# A nanobody on the helices of a histidine kinase

The starting design was a nanobody (VHH) of 122 residues, modelled against a largely helical surface of a histidine kinase from Thermoclostridium stercorarium.

Target sequence, possibly one domain of the protein: MSSQSRLIQQKQSEQAYKRLMTSLSHDVKTPLASLVGYLEAVESKMVTGAEKEEYIRVAMEKAHHLKDFVTALFEWVKLDAGEQYFSF

Starting nanobody: QVQLVESGGGVVQAGGSLRLSCAASGSNVSILIMAWYRQAPGNVRRLVAAIIPETGRTNYEDSVRGRFTISRDNAENTVSLQMNSLKPEDTAIYYCNVRALDLDTLRVEDSWGQGTQVTVSS

Numbering runs sequentially along each chain and follows no antibody scheme. Every structure and every effect on binding described here came from computation, not from an experiment.

All three binding loops met the target. In CDR1, binder L32 lay against target G37, and I33 against target E40 and M46. In CDR2, A50, I52 and N59 gathered around target M46, while E54 and T55 formed hydrogen bonds to target S34 and Y55, respectively, and R57 made a salt bridge with target E51. In CDR3, R99 paired with target E40, and L101, L103 and L106 rested on target A33, K29 and L32, in that order.

Each step made one or two changes to the baseline, meaning the best design up to that point. All changes were in the nanobody.

## CDR1 and CDR3 near target K29 and A33

Step 1 combined T58->S in CDR2 with L101->K in CDR3, and the variant ranked worse than the baseline. T58 had made no lasting contact, whereas L101 had covered target A33. A charged lysine may have suited that small nonpolar surface poorly, but the variant could not be placed reliably and the two changes were not separated.

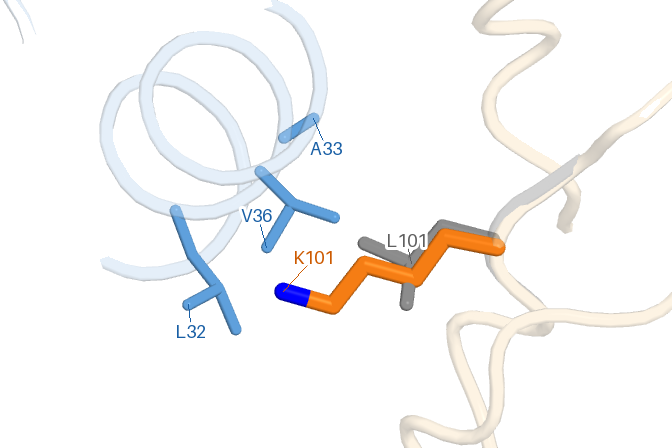
L101->K overlaid on the earlier design's pose, with the old side chain in gray, the new one in orange, and target L32, A33 and V36 in blue. Each close-up shows one of several predicted models, with close polar atoms joined by dashes; the description keeps to bonds found in a majority of the models.

In step 2, S30->R in CDR1 and L103->V in CDR3 gave a design expected to be a weaker binder. S30 had only grazed target A33, while L103 had leaned on target K29 and bonded to it through its own backbone. The new binding geometry was uncertain. Valine's shorter reach could have mattered, as could an added positive charge near the target lysine.

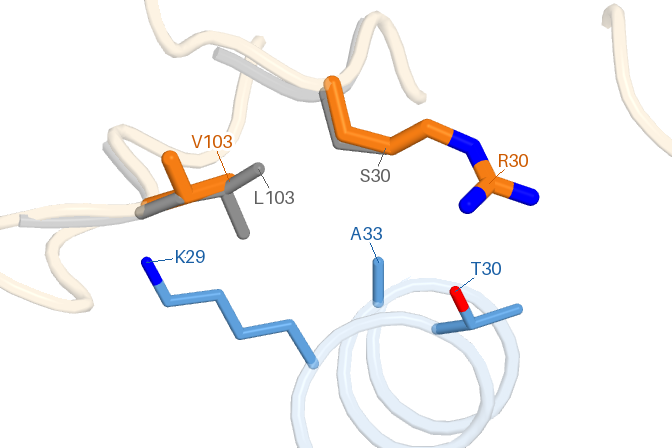
L103->V and S30->R with target K29, T30 and A33.

Step 3, N28->Y in CDR1, left the ranking about the same. The asparagine had brushed target K29, and the tyrosine found no consistent partner. The position seemed too peripheral for a larger side chain to add anything, and the change was not kept.

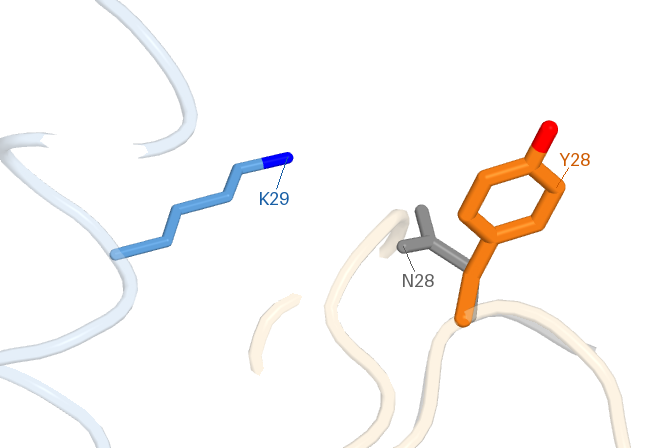
N28->Y shown with target K29.

## Around target M46 and the neighbouring helix

With N59->V in CDR2, step 4 ranked roughly level with the baseline, which stayed in place. Both side chains touched target M46. Replacing a polar amide with a nonpolar group of similar size preserved that contact without creating another.

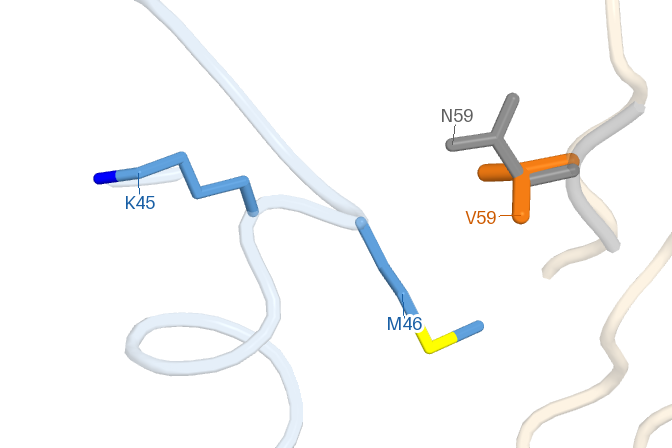
N59->V beside target K45 and M46.

Step 5 made the CDR2 change A50->R and ranked worse. Alanine's single methyl group had sat against target M46, and with arginine the model no longer settled on a trustworthy complex. Because this change came alone, it suggested that the site had little tolerance for a long, charged side chain.

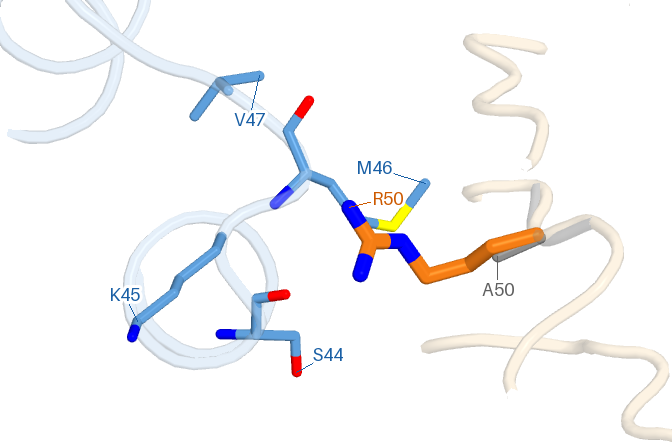
A50->R overlaid on the earlier design's pose, with target S44, K45, M46 and V47.

Step 6 paired I33->G in CDR1 with E54->M in CDR2, and a weaker binder was predicted. I33 had contacted target E40 and M46, and E54 had lain against target S34 and Y38, with a hydrogen bond to the serine. No dependable contacts could be read from the variant. Glycine removes a side chain and loosens the backbone, while methionine lacks glutamate's carboxylate, so either change could have been responsible.

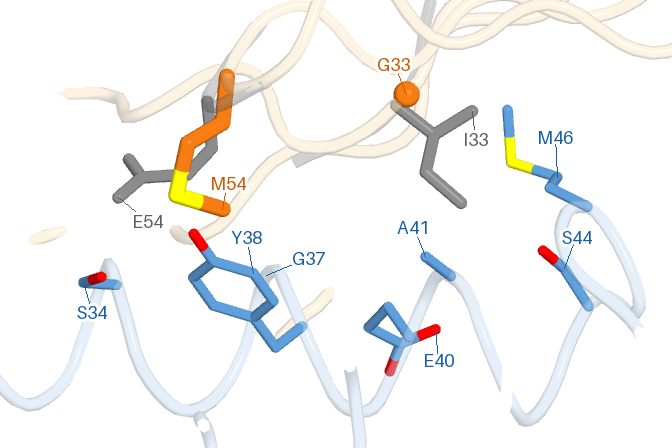
E54->M and I33->G among target S34, G37, Y38, E40, A41, S44 and M46.

E54->P in CDR2 and L101->F in CDR3 came together in step 7, which ranked worse. The original residues had supplied a hydrogen bond to target S34 and a contact with target A33, and the variant's placement was unclear. Proline cannot make that side-chain bond and also restricts loop shape, but this pair alone could not show which change was at fault.

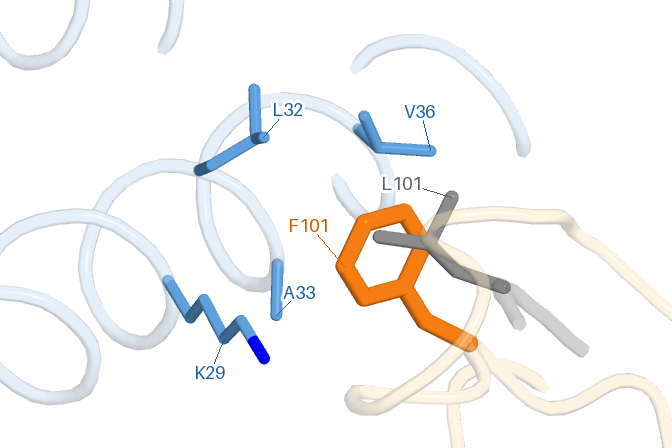
L101->F with target K29, L32, A33 and V36.

Step 8 introduced N59->R in CDR2, and this design was expected to be a stronger binder. Where asparagine had touched only target M46, arginine lay along both K45 and M46 and formed hydrogen bonds to the target backbone at S44 and K45. Binder I33 lost its contact with M46. Backbone carbonyls at the end of a helix often lack partners, and a long hydrogen-bond donor could plausibly reach them where asparagine and valine had not. The design with R59 became the baseline.

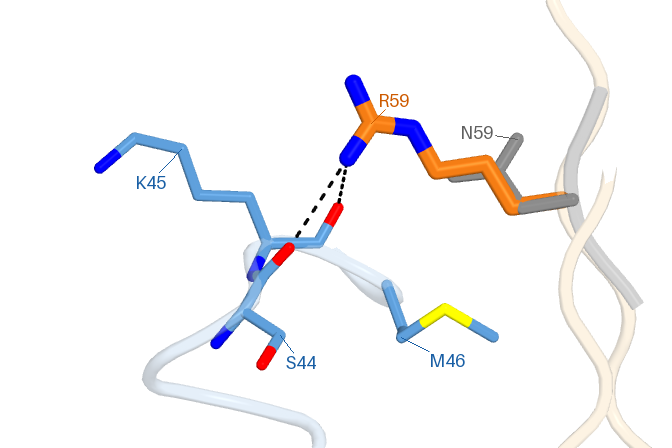
N59->R beside target S44, K45 and M46.

## The helical face from target K29 to S44, and Y55 beside it

In step 9, the CDR3 change R99->K made no appreciable difference to the ranking. Arginine had formed a salt bridge with target E40 and a hydrogen bond to target S44. Lysine simply rested against E40, which binder L32 now touched too. The contacts did not clearly explain why losing those bonds cost so little, although the positive charge remained. The baseline kept R99.

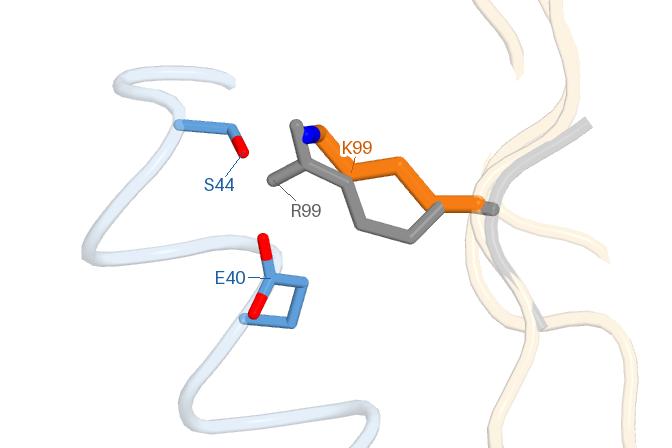
R99->K with target E40 and S44.

Two CDR2 changes, I52->V and R59->Q, made step 10 rank worse. Valine retained isoleucine's contacts with target A41 and M46 but no longer reached target Y55. Glutamine still touched M46 and bonded to the backbone of target K45, but lost the S44 bond and the packing against K45. Binder L32, I33 and R57 picked up contacts elsewhere, apparently too little to offset one or both of the shortened side chains.

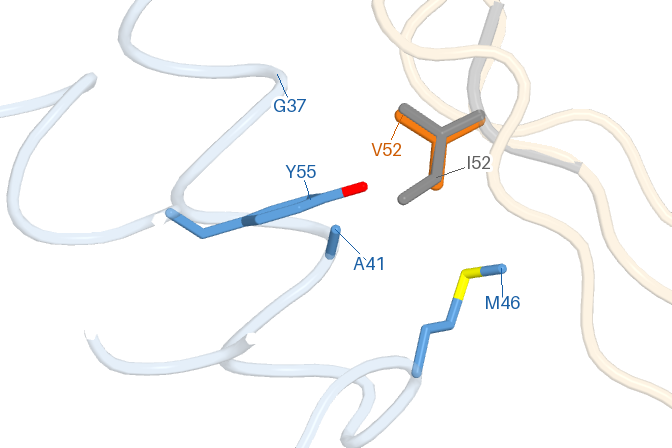
I52->V among target G37, A41, M46 and Y55.

After L103->K in CDR3, the design of step 11 was expected to bind more weakly. The hydrogen bond from the binder backbone to target K29 survived, but the packing against that residue disappeared. Leucine can lie along the hydrocarbon stem of a lysine, whereas a second lysine brings a like charge, which probably discouraged close approach.

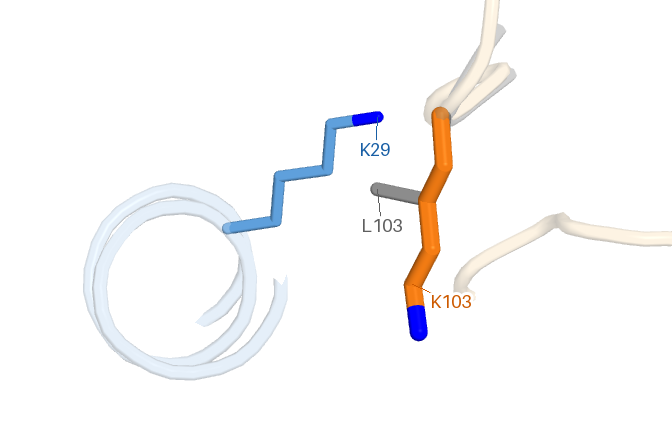
L103->K next to target K29.

Step 12 altered CDR1 with N28->E and L32->Y, and it ranked worse. N28 had been at the fringe near target K29, while binder L32 had sat directly over target G37. Glycine lets a partner come very close to a helix, so a bulky tyrosine may have disturbed a snug fit. That remained a guess, since two residues changed and the resulting complex was poorly defined.

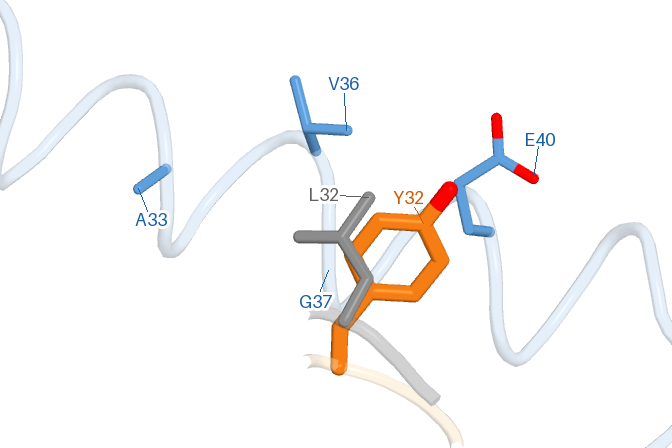
Binder L32->Y with target A33, V36, G37 and E40.

For step 13, R59->Y in CDR2 was joined by L101->Y in CDR3, and the prediction was a far weaker binder. R59 had bonded to the target backbone at S44 and K45, and L101 had contacted target A33. No credible arrangement emerged for the variant. Tyrosine was unlikely to reproduce arginine's bonding, and at 101 its hydroxyl may have faced a nonpolar surface, though neither effect was isolated.

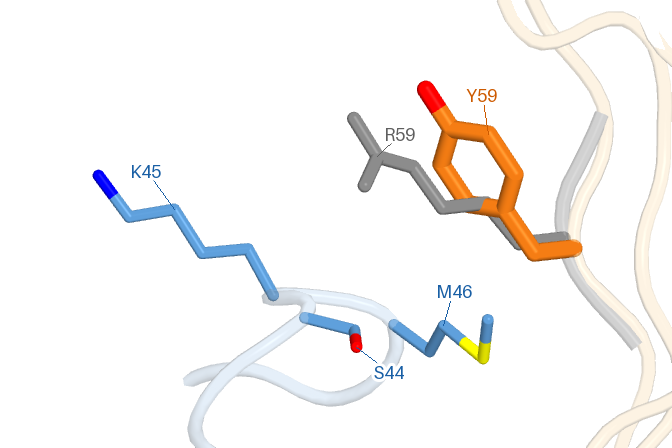
R59->Y beside target S44, K45 and M46.

Step 14 consisted of T55->I in CDR2 and ranked far worse. The threonine had nestled against target Y38 and Y55, forming a hydrogen bond to the latter, and with isoleucine the nanobody's position became uncertain. Both residues branch near the backbone, but isoleucine is larger and has no hydroxyl. The site therefore appeared to depend on the hydrogen bond, the small size, or both.

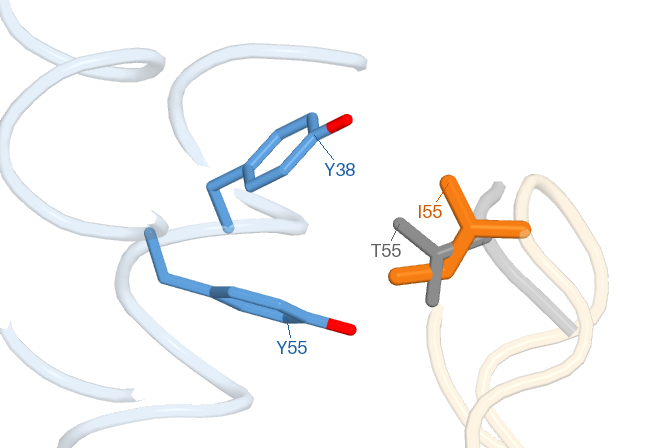
T55->I overlaid on the earlier design's pose, with target Y38 and Y55.

In step 15, A50->V in CDR2 and R99->L in CDR3 produced what was expected to be a much weaker binder. A50 had adjoined target M46, and R99 had bonded to target E40 and S44. The model gave no reliable view of their replacements. Valine may have crowded the methionine, or leucine may have left the glutamate without a countercharge. The baseline still differed from the start only by R59.

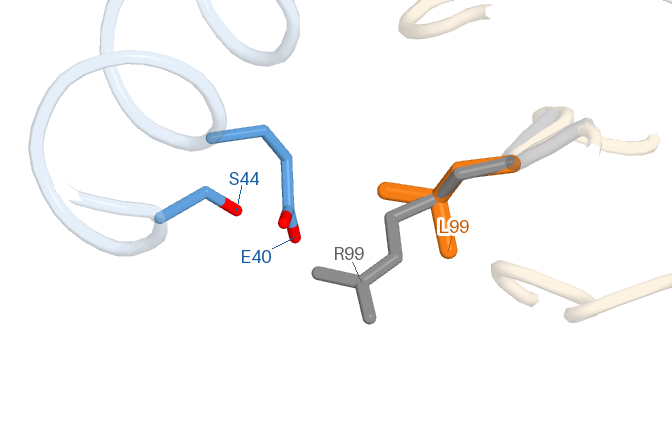
R99->L overlaid on the earlier design's pose, with target E40 and S44.

## The surfaces around target Y38 and V36

Step 16 brought I52->F and R57->K into CDR2, and the pair ranked better. Phenylalanine kept the contacts with target A41, M46 and Y55 and extended them to G37 and Y38. Lysine preserved the salt bridge to target E51 and the contact with V47, and also touched M46. Elsewhere, binder I33 gained target A41, while R59 lost its hydrogen bond to target K45 and R99 its bond to target S44. Fuller coverage of a largely nonpolar patch by the ring was a plausible cause, but lysine's share could not be separated. Both changes entered the baseline.

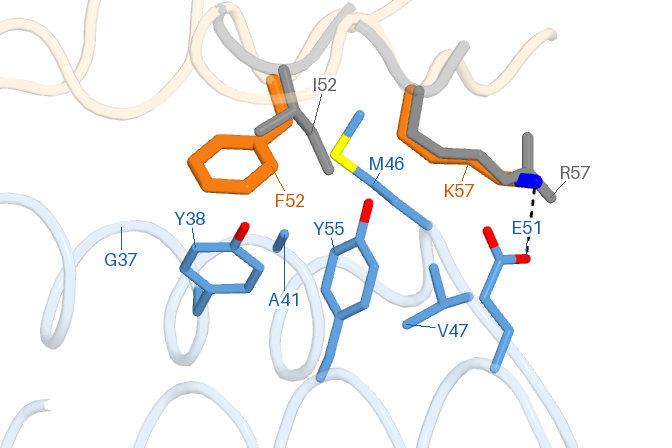
I52->F and R57->K among target G37, Y38, A41, M46, V47, E51 and Y55.

With P53->T in CDR2 and L101->F in CDR3, step 17 was predicted to give a stronger binder, and both changes were carried forward. Neither residue at 53 made a persistent contact. At 101, leucine had by now been touching target L32 and A33, and phenylalanine reached V36 as well. Binder L106 gained target K29 and V108 gained target E40, while I33 shifted from target A41 to M46 and E54 lost its packing against target S34.

The same L101->F had been part of the lower-ranked pair in step 7, with E54->P and on an earlier baseline, so the partner change or the background evidently mattered. Here the wider nonpolar contact may have helped, and replacing P53 may also have let CDR2 adjust.

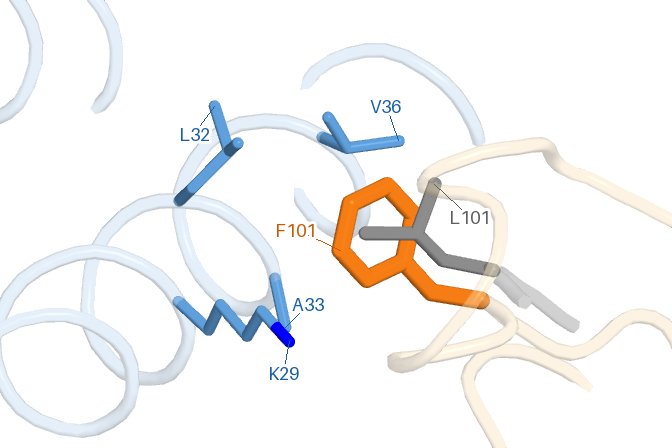
L101->F facing target K29, L32, A33 and V36.

Step 18 combined F52->W in CDR2 with L106->I in CDR3, and the result ranked far worse. F52 had spanned target G37, Y38, A41, M46 and Y55, and L106 had touched target K29. The variant could not be positioned with any certainty. Tryptophan may have been too large for the space, although the different branching of isoleucine could also have contributed.

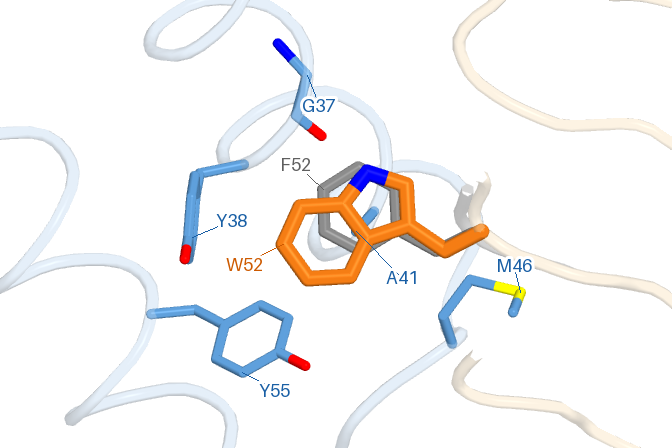
F52->W among target G37, Y38, A41, M46 and Y55.

In step 19, E54->Y in CDR2 ranked about even with the baseline and was not adopted. Tyrosine gave up the hydrogen bond to target S34 but lay against both S34 and Y38, and binder T55 gained packing against target Y55. Added surface contact seemed to compensate for the lost bond, so losing that bond was probably not the whole explanation for steps 6 and 7.

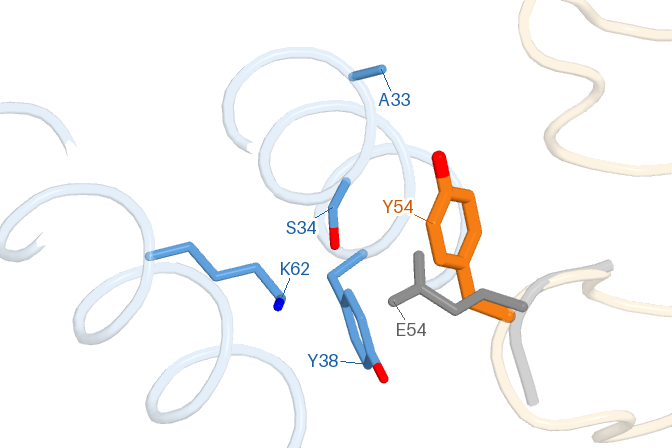
E54->Y with target A33, S34, Y38 and K62.

## The interface as a whole

The best design was that of step 17, carrying I52->F, P53->T, R57->K, N59->R and L101->F. It ranked far better than the starting design, and its interface was predicted with moderate confidence.

Final nanobody: QVQLVESGGGVVQAGGSLRLSCAASGSNVSILIMAWYRQAPGNVRRLVAAIFTETGKTRYEDSVRGRFTISRDNAENTVSLQMNSLKPEDTAIYYCNVRAFDLDTLRVEDSWGQGTQVTVSS

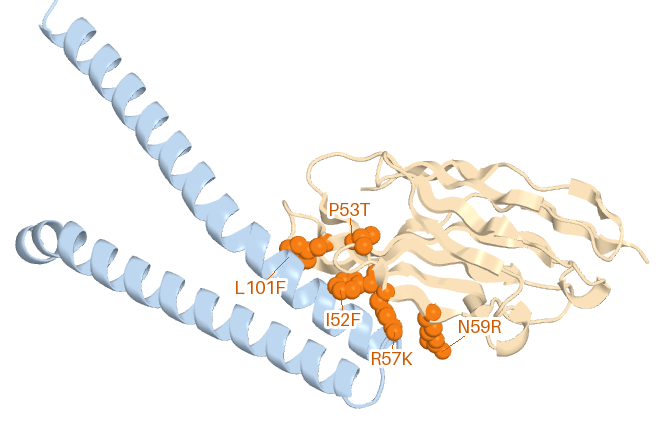
The whole final complex, with the target in pale blue, the binder in pale orange, and the side chains that differ from the start as orange spheres.

The predictions favored nonpolar coverage of the target helices, bordered by well-placed polar groups. Phenylalanine at binder position 52 covered the patch around target A41, M46 and Y55, and phenylalanine at 101 covered target L32, A33 and V36, although each arrived with a second change. The clearest evidence came from single changes. These favored arginine at 59 to reach the target backbone near S44, threonine at 55 to bond with target Y55, a small alanine at 50 beside target M46, and leucine at 103 against target K29.

Positive side chains at binder positions 57 and 99 faced target E51 and E40, and either arginine or lysine appeared acceptable. Positions 28 and 54 tolerated tyrosine without benefit. The predictions argued against arginine at 50, isoleucine at 55 and lysine at 103. More tentatively, because the changes came in pairs, they also disfavored valine or tryptophan at 52, tyrosine at 32, glycine at 33, proline at 54, lysine or tyrosine at 101, and giving up the positive charge at 59 or 99.